# Redesigning a nanobody against Rpn11

The target was the proteasome-associated protease Rpn11 from Geoglobus acetivorans.

Target sequence: MQLSEDMVVKFKISKKVWDFLRSVVQSDFERCGLLFGRGDVVLQAIEIENIRKSPVEFELSPLESLKAFEEAEEKNLEVVGVWHTHLQNATPSAKDIQGMKNFPGLWIISSRKEIRGYVLEREVLEVELEII

Starting nanobody, numbered sequentially rather than by an antibody scheme: QVKLEESGGGLVQAGGSLRLSCAASERLSSNYGMAWFRQAPGAEREFVAVIMLFLGIPYYADSVKGRFTISRDNAKVTVYLQMNNLKREDTAVYFCAVGRYRSKGYRPEDVLYWGQGTQVTVSS

In silico complex, binder last:
């Protein structure tokens, strides 16, 4: 167990992306999408269809995801991570943690109260999000 | 430096199957693809298949569509190429390759790291 914050994982997020994530409100199903940018800087968020159509889990549409990746490539942006919504809090569920094993990178969870980010190392670590 | 180790090549009769594996020596960026190229004697290396590491989305050369399947295991940093219904024209040295994923396929000059190659020989 780490007692130190010597290795604080930090991502920068543009104001535009932050505002978008704050505006996304889950109703019937979890909403989700991709995060694009460069390195540890998030510059674009794109909503992708949740093909699970579920209030408690998500699966990104493969076709929409590919189109988003192709558009990002044209802008010289790279995938940084994924985002999705929760109704109440921004704590990753067991299903989210299992998904992080398949989709490495930054995971942002947006809820009505908060937006929080995570990465999976040997265990889930909350990251610091700095708005720029 | 990333090292790529191929395995699974060999001699097989036409119509048969082989499965190639390629393991990377260290974790790779999610923005990379892992790919297979092949080179027949006297020919240039040609693209065979690539899989996007982040989303697991594959692309195939037209000549292998429906016969070859690429897959990945991110935990083992390994890509596989299942080759079915092999033909004599599939005879080549198969190279594992890693580079930044490109939606329209790779050229050899777009590759960042090459494996040593594994021989696949399809007999009549």

All structures and effects on binding were computed from a model's assessment of the interface, not measured.

## Ser30 to Ala and Tyr59 to Trp

Ser30, in the binder's CDR1 loop, only grazed target Pro104, and Tyr59 in CDR2 had no consistent partner. Changing both was predicted to leave binding about the same, so the starting design stayed. Ala30 brushed target Val79 and Pro104, and binder Asn31 and Phe54 added contacts, apparently to little effect. Trp59 did not engage the target.

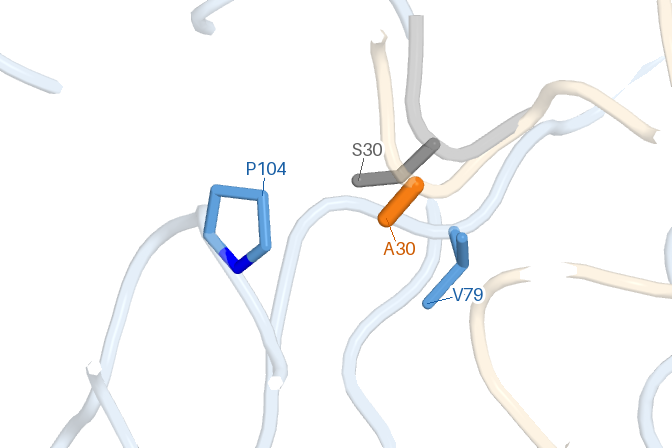
Ser30 to Ala beside target Val79 and Pro104, with the old side chain gray, the new one orange and target residues blue. Only one of the repeated predictions is pictured each time, with dashes for its possible hydrogen bonds; the text counts only contacts that most of the models share.

## Met52 to Arg and Ile57 to Thr

In CDR2, Met52 rested against target Phe69 and Ile57 against target Leu66. The variant was predicted to bind far worse and was dropped. It could not be placed reliably on the target. Putting charged and polar groups against hydrophobic partners was a plausible cause, though the two changes could not be separated here.

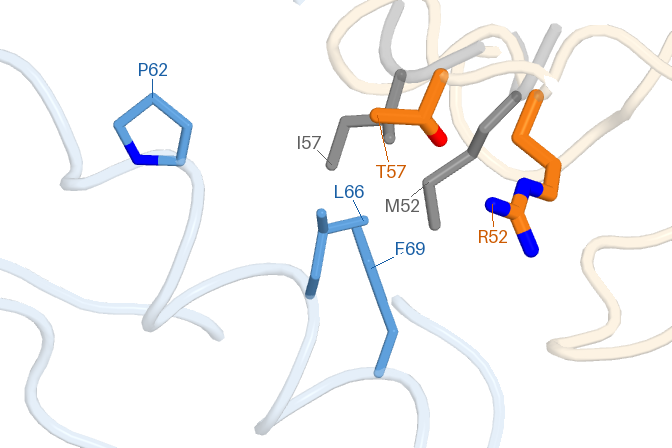
Met52 to Arg and Ile57 to Thr, with target Pro62, Leu66 and Phe69.

## Phe54 to Trp and Leu55 to Val

Phe54 in CDR2 lay against target Val79, Gly81, Val82 and Phe103, while its neighbor Leu55 met target Ser65 and Phe103. Together the changes were computed to be unfavorable, and neither was kept. No dependable binding arrangement emerged. Both replacements were hydrophobic, which suggested a problem of shape: tryptophan is bulkier than phenylalanine, and valine is shorter than leucine.

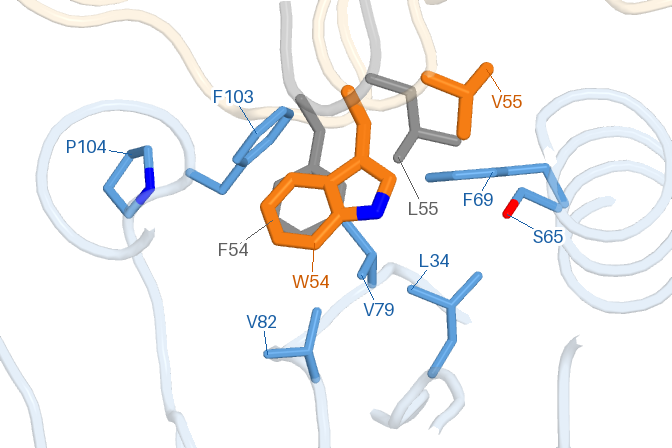
Phe54 to Trp and Leu55 to Val, with target residues including Ser65, Val79, Val82 and Phe103.

## Ser30 to Met

Ser30 still made only glancing contact with target Pro104. Methionine here was expected to enhance affinity, and this variant became the best design so far. Met30 settled against target Phe103 and Pro104, and the nanobody shifted, bringing binder Phe54 to target Leu34 and binder Leu55 to target Leu66. The long, flexible side chain probably reached hydrophobic surface that serine and alanine were too short to cover.

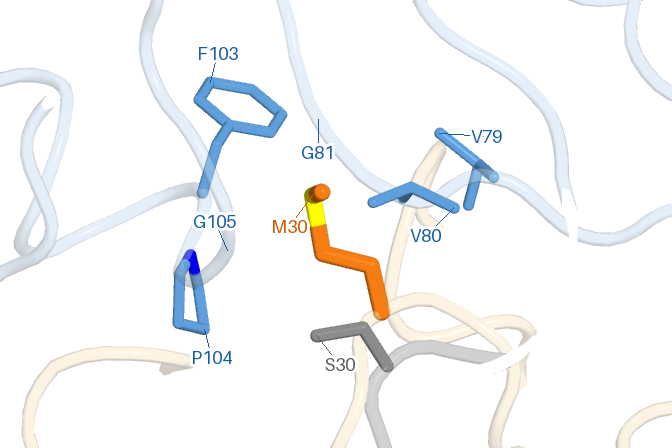
Ser30 to Met, with target residues including Val79, Gly81, Phe103 and Pro104.

## Leu53 to Trp

Leu53 in CDR2 had no lasting contact with the target. Predicted binding hardly moved with tryptophan, and the variant was set aside. Trp53 just reached target Phe103, while binder Met30 traded target Pro104 for Gly81 and binder Asn74 lost a hydrogen bond to the backbone of target Asn102. Gains and losses may have canceled.

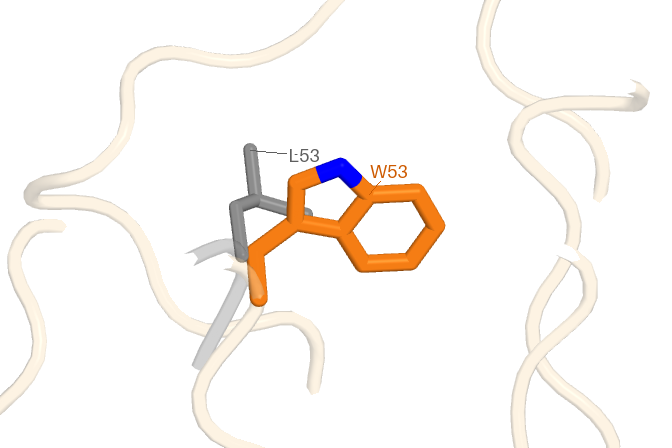
Leu53 to Trp, with no target residue near enough to draw.

## Asn31 to Arg

Asn31 in CDR1 touched target Glu78 and Val79 and hydrogen-bonded to the latter's backbone. Arginine was expected to reduce affinity sharply, so asparagine stayed. The modelled complex was too uncertain to yield contacts. Although arginine can pair with glutamate, this spot seemed to suit a short polar group that fits close to the target's backbone.

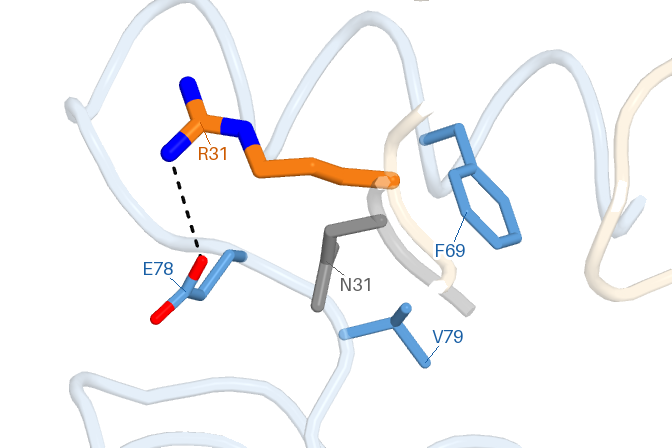
Asn31 to Arg, with target Phe69, Glu78 and Val79.

## Leu28 to Ile and Leu55 to Phe

Leu28 in CDR1 skimmed target Pro104, and Leu55 sat against target Ser65 and Leu66. The pair was computed to be strongly unfavorable and was discarded. Ile28 held no contact, while Phe55 met target Leu34, Ser65 and Phe69. Binder Met30 lost target Phe103, and binder Arg100 lost its salt bridge to target Glu78. The new ring may have disturbed the wider fit, but neither change was tested alone.

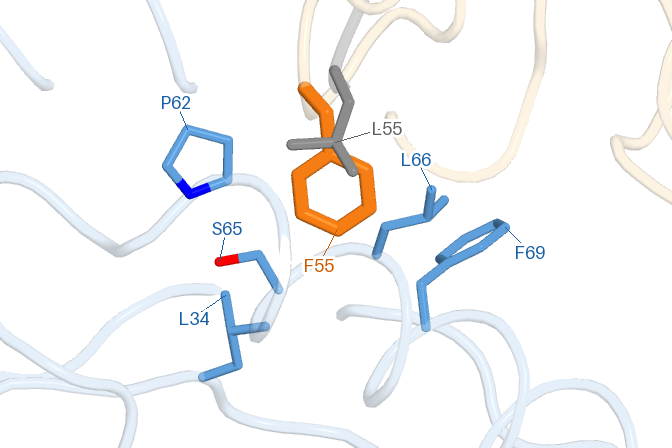
Leu55 to Phe, with target Leu34, Pro62, Ser65, Leu66 and Phe69.

## Arg27 to Ile

Arg27 in CDR1 made only a faint contact with target Leu120. The change was computed to be roughly neutral, and arginine remained. Ile27 leaned on target Pro104 instead, perhaps exchanging one modest contact for another of similar worth.

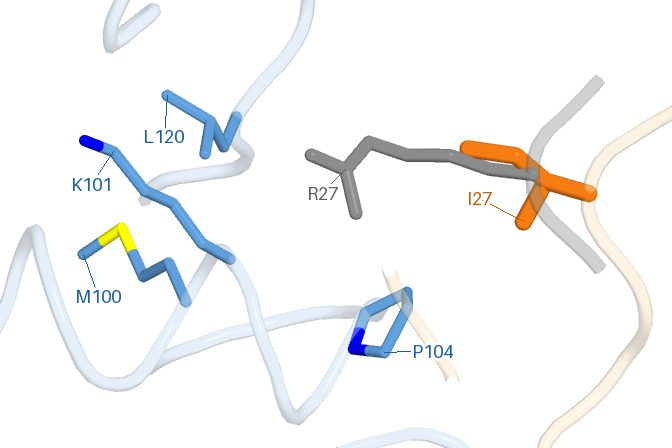
Arg27 to Ile, with target Met100, Lys101, Pro104 and Leu120.

## Ile57 to Asp

Binder Ile57 made a hydrophobic contact with target Leu66. With aspartate, the nanobody was predicted to bind much worse, and the change was rejected. No trustworthy placement was found. A carboxylate is costly to remove from water, and a leucine offers nothing to pair with it, which likely accounted for the loss.

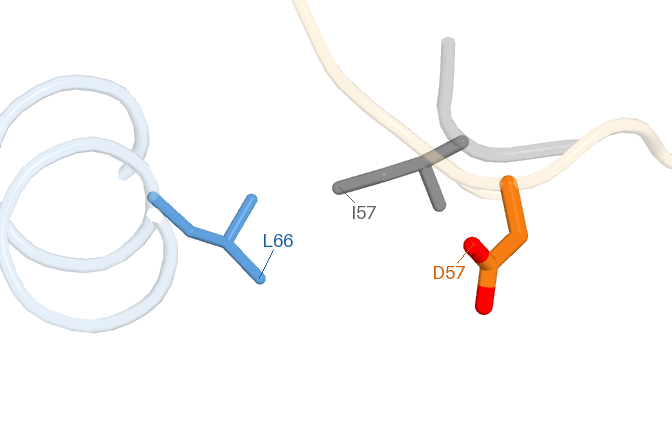
Ile57 to Asp, with target Leu66.

## Leu53 to Trp and Tyr101 to Trp

Leu53 lacked a steady partner, and Tyr101 in CDR3 lightly touched target Phe69 and Glu73. This variant was predicted to bind better, and both changes joined Met30 in the best design so far.

Trp53 only brushed target Phe103, and Trp101 kept the tyrosine's faint contacts. Binder Met30 and Asn74 changed contacts as they had with Trp53 alone, but binder Phe54 also gained target Leu60 and Phe69. Since Trp53 alone had been neutral, Trp101 probably made the difference, by itself or together with Trp53, perhaps by adjusting how CDR2 sat.

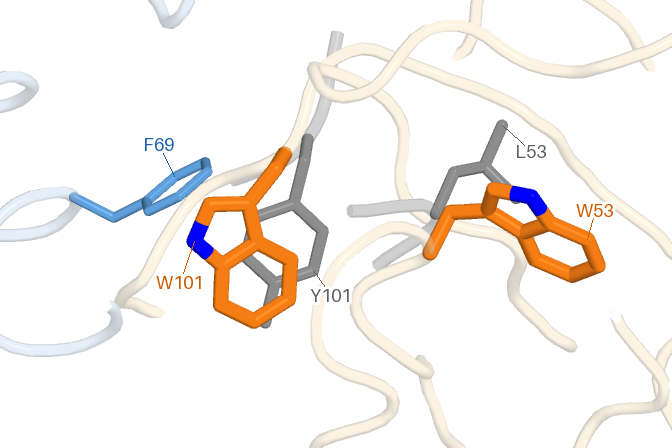
Leu53 to Trp and Tyr101 to Trp, with target Phe69.

## Arg27 to Glu

Binder Arg27 now hydrogen-bonded to the backbone of target Lys101 and lay along target Pro104. Reversing its charge was expected to reduce affinity, so the change was not adopted. Glu27 kept the proline contact but lost the hydrogen bond, plausibly because glutamate cannot donate one to a backbone carbonyl.

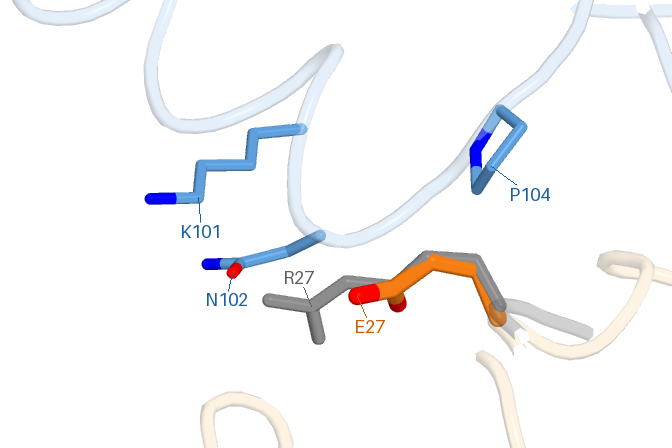
Arg27 to Glu, with target Lys101, Asn102 and Pro104.

## Arg27 to Ile and Phe54 to Arg

Binder Arg27 engaged target Lys101 and Pro104, while binder Phe54 nestled among target Leu34, Leu60, Phe69 and Phe103. The computed effect was highly unfavorable, and both changes were dropped. The variant had no reliable docked arrangement. A charge in that hydrophobic cluster was the likelier culprit, since Ile27 had been tolerated, although that was in an earlier design where Arg27 did less.

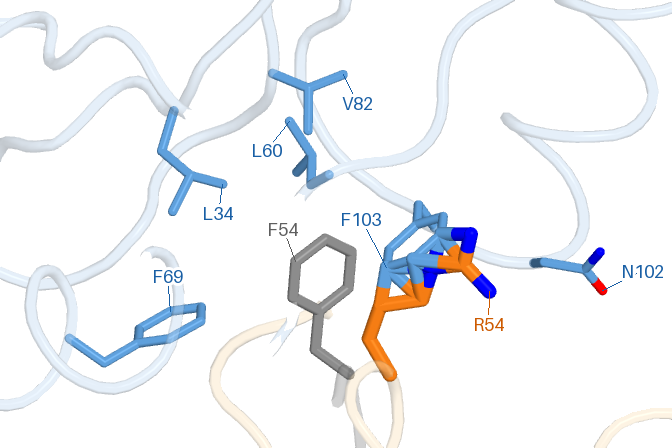
Phe54 to Arg, with target residues including Leu34, Leu60, Phe69 and Phe103.

## Ile57 to Thr

Binder Ile57 still rested on target Leu66. Threonine, this time on its own, was computed to be unfavorable and was not kept. Thr57 scarcely reached the leucine. As with aspartate, a shorter and more polar side chain seemed a poor match for this hydrophobic partner.

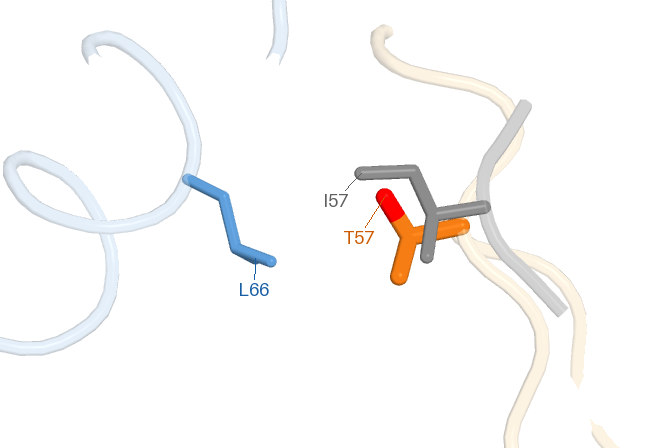
Ile57 to Thr, with target Leu66.

## Leu28 to Phe

Binder Leu28 had only marginal contact with target Pro104. The phenylalanine variant was predicted to bind worse, so leucine stayed. Phe28 was no better engaged, and binder Arg27 lost its hold on target Lys101 and Pro104. Binder Met30 picked up that proline, and binder Asn31 switched its hydrogen bond from the backbone of target Val79 to target Glu78. The larger ring probably rearranged CDR1 at its neighbors' expense.

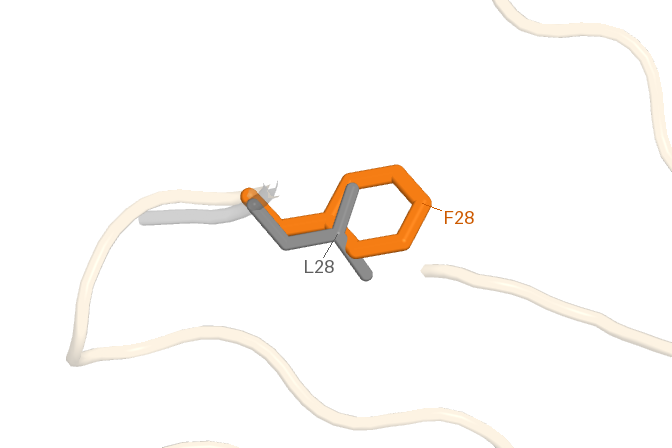
Leu28 to Phe, with no target residue within drawing range.

## Leu55 to Lys

Binder Leu55 lay against Ser65, Leu66 and Phe69 on a target helix. Lysine was expected to reduce affinity and was passed over. Lys55 hydrogen-bonded to the backbone of target Leu60 and touched target Pro62. These new contacts apparently did not repay the loss of leucine's largely hydrophobic fit against the helix.

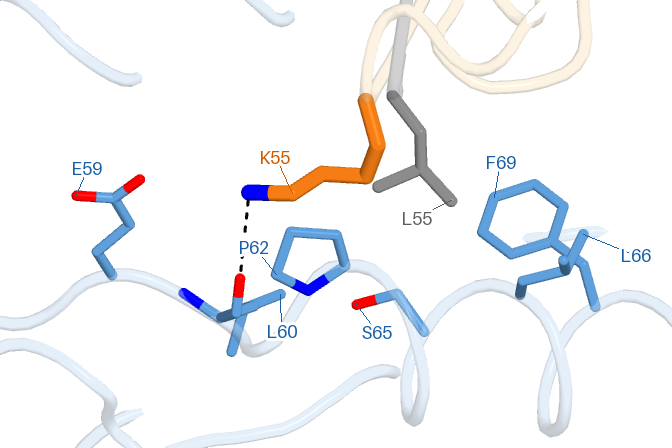
Leu55 to Lys, with target residues including Leu60, Pro62, Ser65, Leu66 and Phe69.

## Arg100 to Lys

Arg100 in CDR3 formed a salt bridge with target Glu78. The lysine variant was predicted to bind about equally well, leaving the best design so far unchanged. Lys100 preserved the bridge, suggesting that either positive side chain could serve.

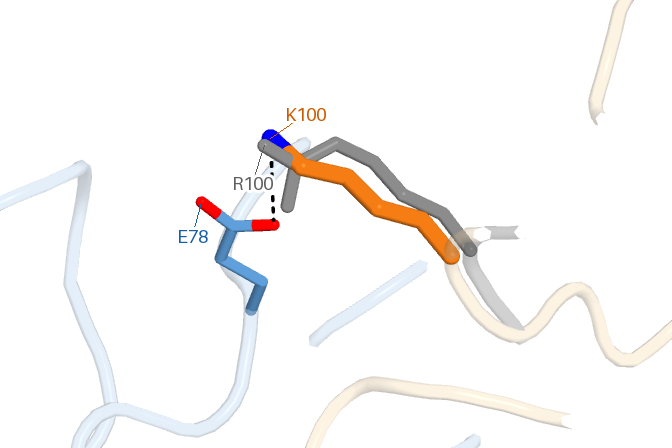
Arg100 to Lys, with target Glu78.

## Arg102 to Ser

Arg102 in CDR3 had begun with a salt bridge to target Glu73 but by now only grazed it. Serine was expected to make little difference to affinity and was not carried forward. Ser102 hydrogen-bonded to the same glutamate, which may have made up for an already marginal contact.

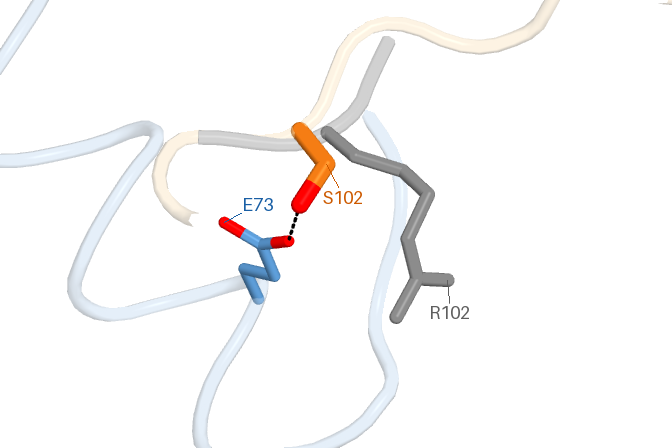
Arg102 to Ser, with target Glu73.

## Gly33 to Ser

Gly33 in CDR1 made no sustained contact with the target. Serine was computed to be favorable, and the change was kept. Ser33 did not engage the target either, but binder Trp101 now pressed against target Phe69, Glu70 and Glu73. The benefit therefore looked indirect: serine may have restricted the backbone or supported CDR3, though the contacts did not establish how.

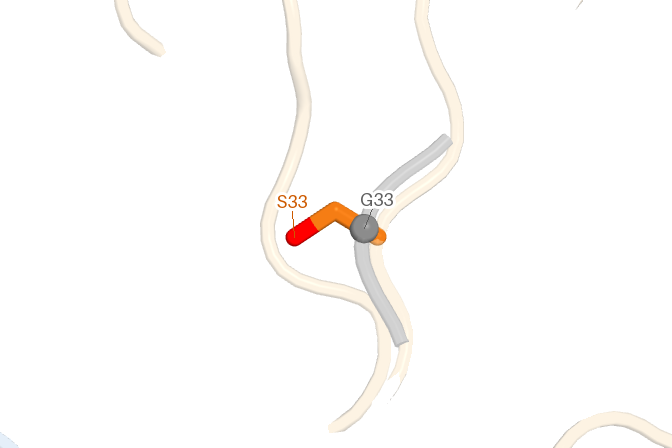
Gly33 to Ser, with no target residue close enough to show.

## The best design and what Rpn11 wants from a binder

The best design overall combined Ser30 to Met, Gly33 to Ser, Leu53 to Trp and Tyr101 to Trp. It was predicted to bind far better than the starting nanobody, and its interface was modelled with confidence.

Final sequence: QVKLEESGGGLVQAGGSLRLSCAASERLSMNYSMAWFRQAPGAEREFVAVIMWFLGIPYYADSVKGRFTISRDNAKVTVYLQMNNLKREDTAVYFCAVGRWRSKGYRPEDVLYWGQGTQVTVSS

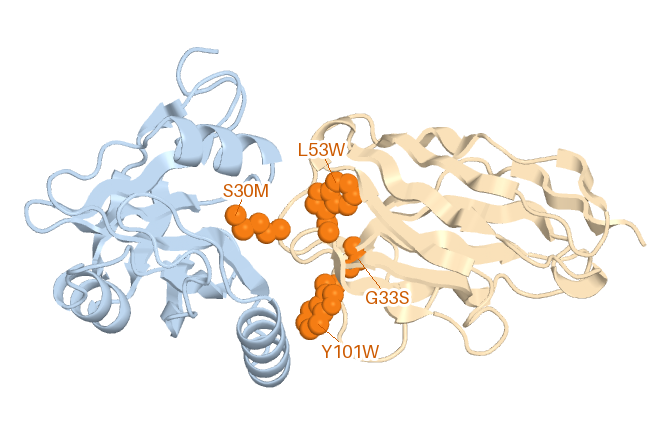
The final complex, with the target pale blue, the binder pale orange and side chains that differ from the start as orange spheres.

The predictions favored a closely fitted hydrophobic center. Binder position 30 suited a long nonpolar side chain, with methionine finally reaching target Val79, Gly81, Val82, Phe103 and Trp107. Binder Phe54 supplied an aromatic ring among target Leu34, Leu60, Phe69, Val82 and Phe103. Binder Met52, Leu55 and Ile57 covered the target helix at Ser65, Leu66 and Phe69. Binder Trp101 extended that cover to target Glu70 and Glu73, apparently helped by binder Ser33, whereas Trp53 showed no benefit alone.

Around this center, the predictions favored a short polar residue at binder position 31 and arginine at 27, which ended up hydrogen-bonded to the backbones of target Met100, Leu120 and Glu121. Either arginine or lysine at binder position 100 paired with target Glu78, while binder position 102 did not need its charge.

They argued against charged or polar replacements in the binder's hydrophobic CDR2 contacts, most clearly at 55 and 57, and against glutamate at 27, phenylalanine at 28 and arginine at 31. Even hydrophobic swaps at 54 and 55 were disfavored in the pairs tried, suggesting that side-chain shape mattered along with chemistry.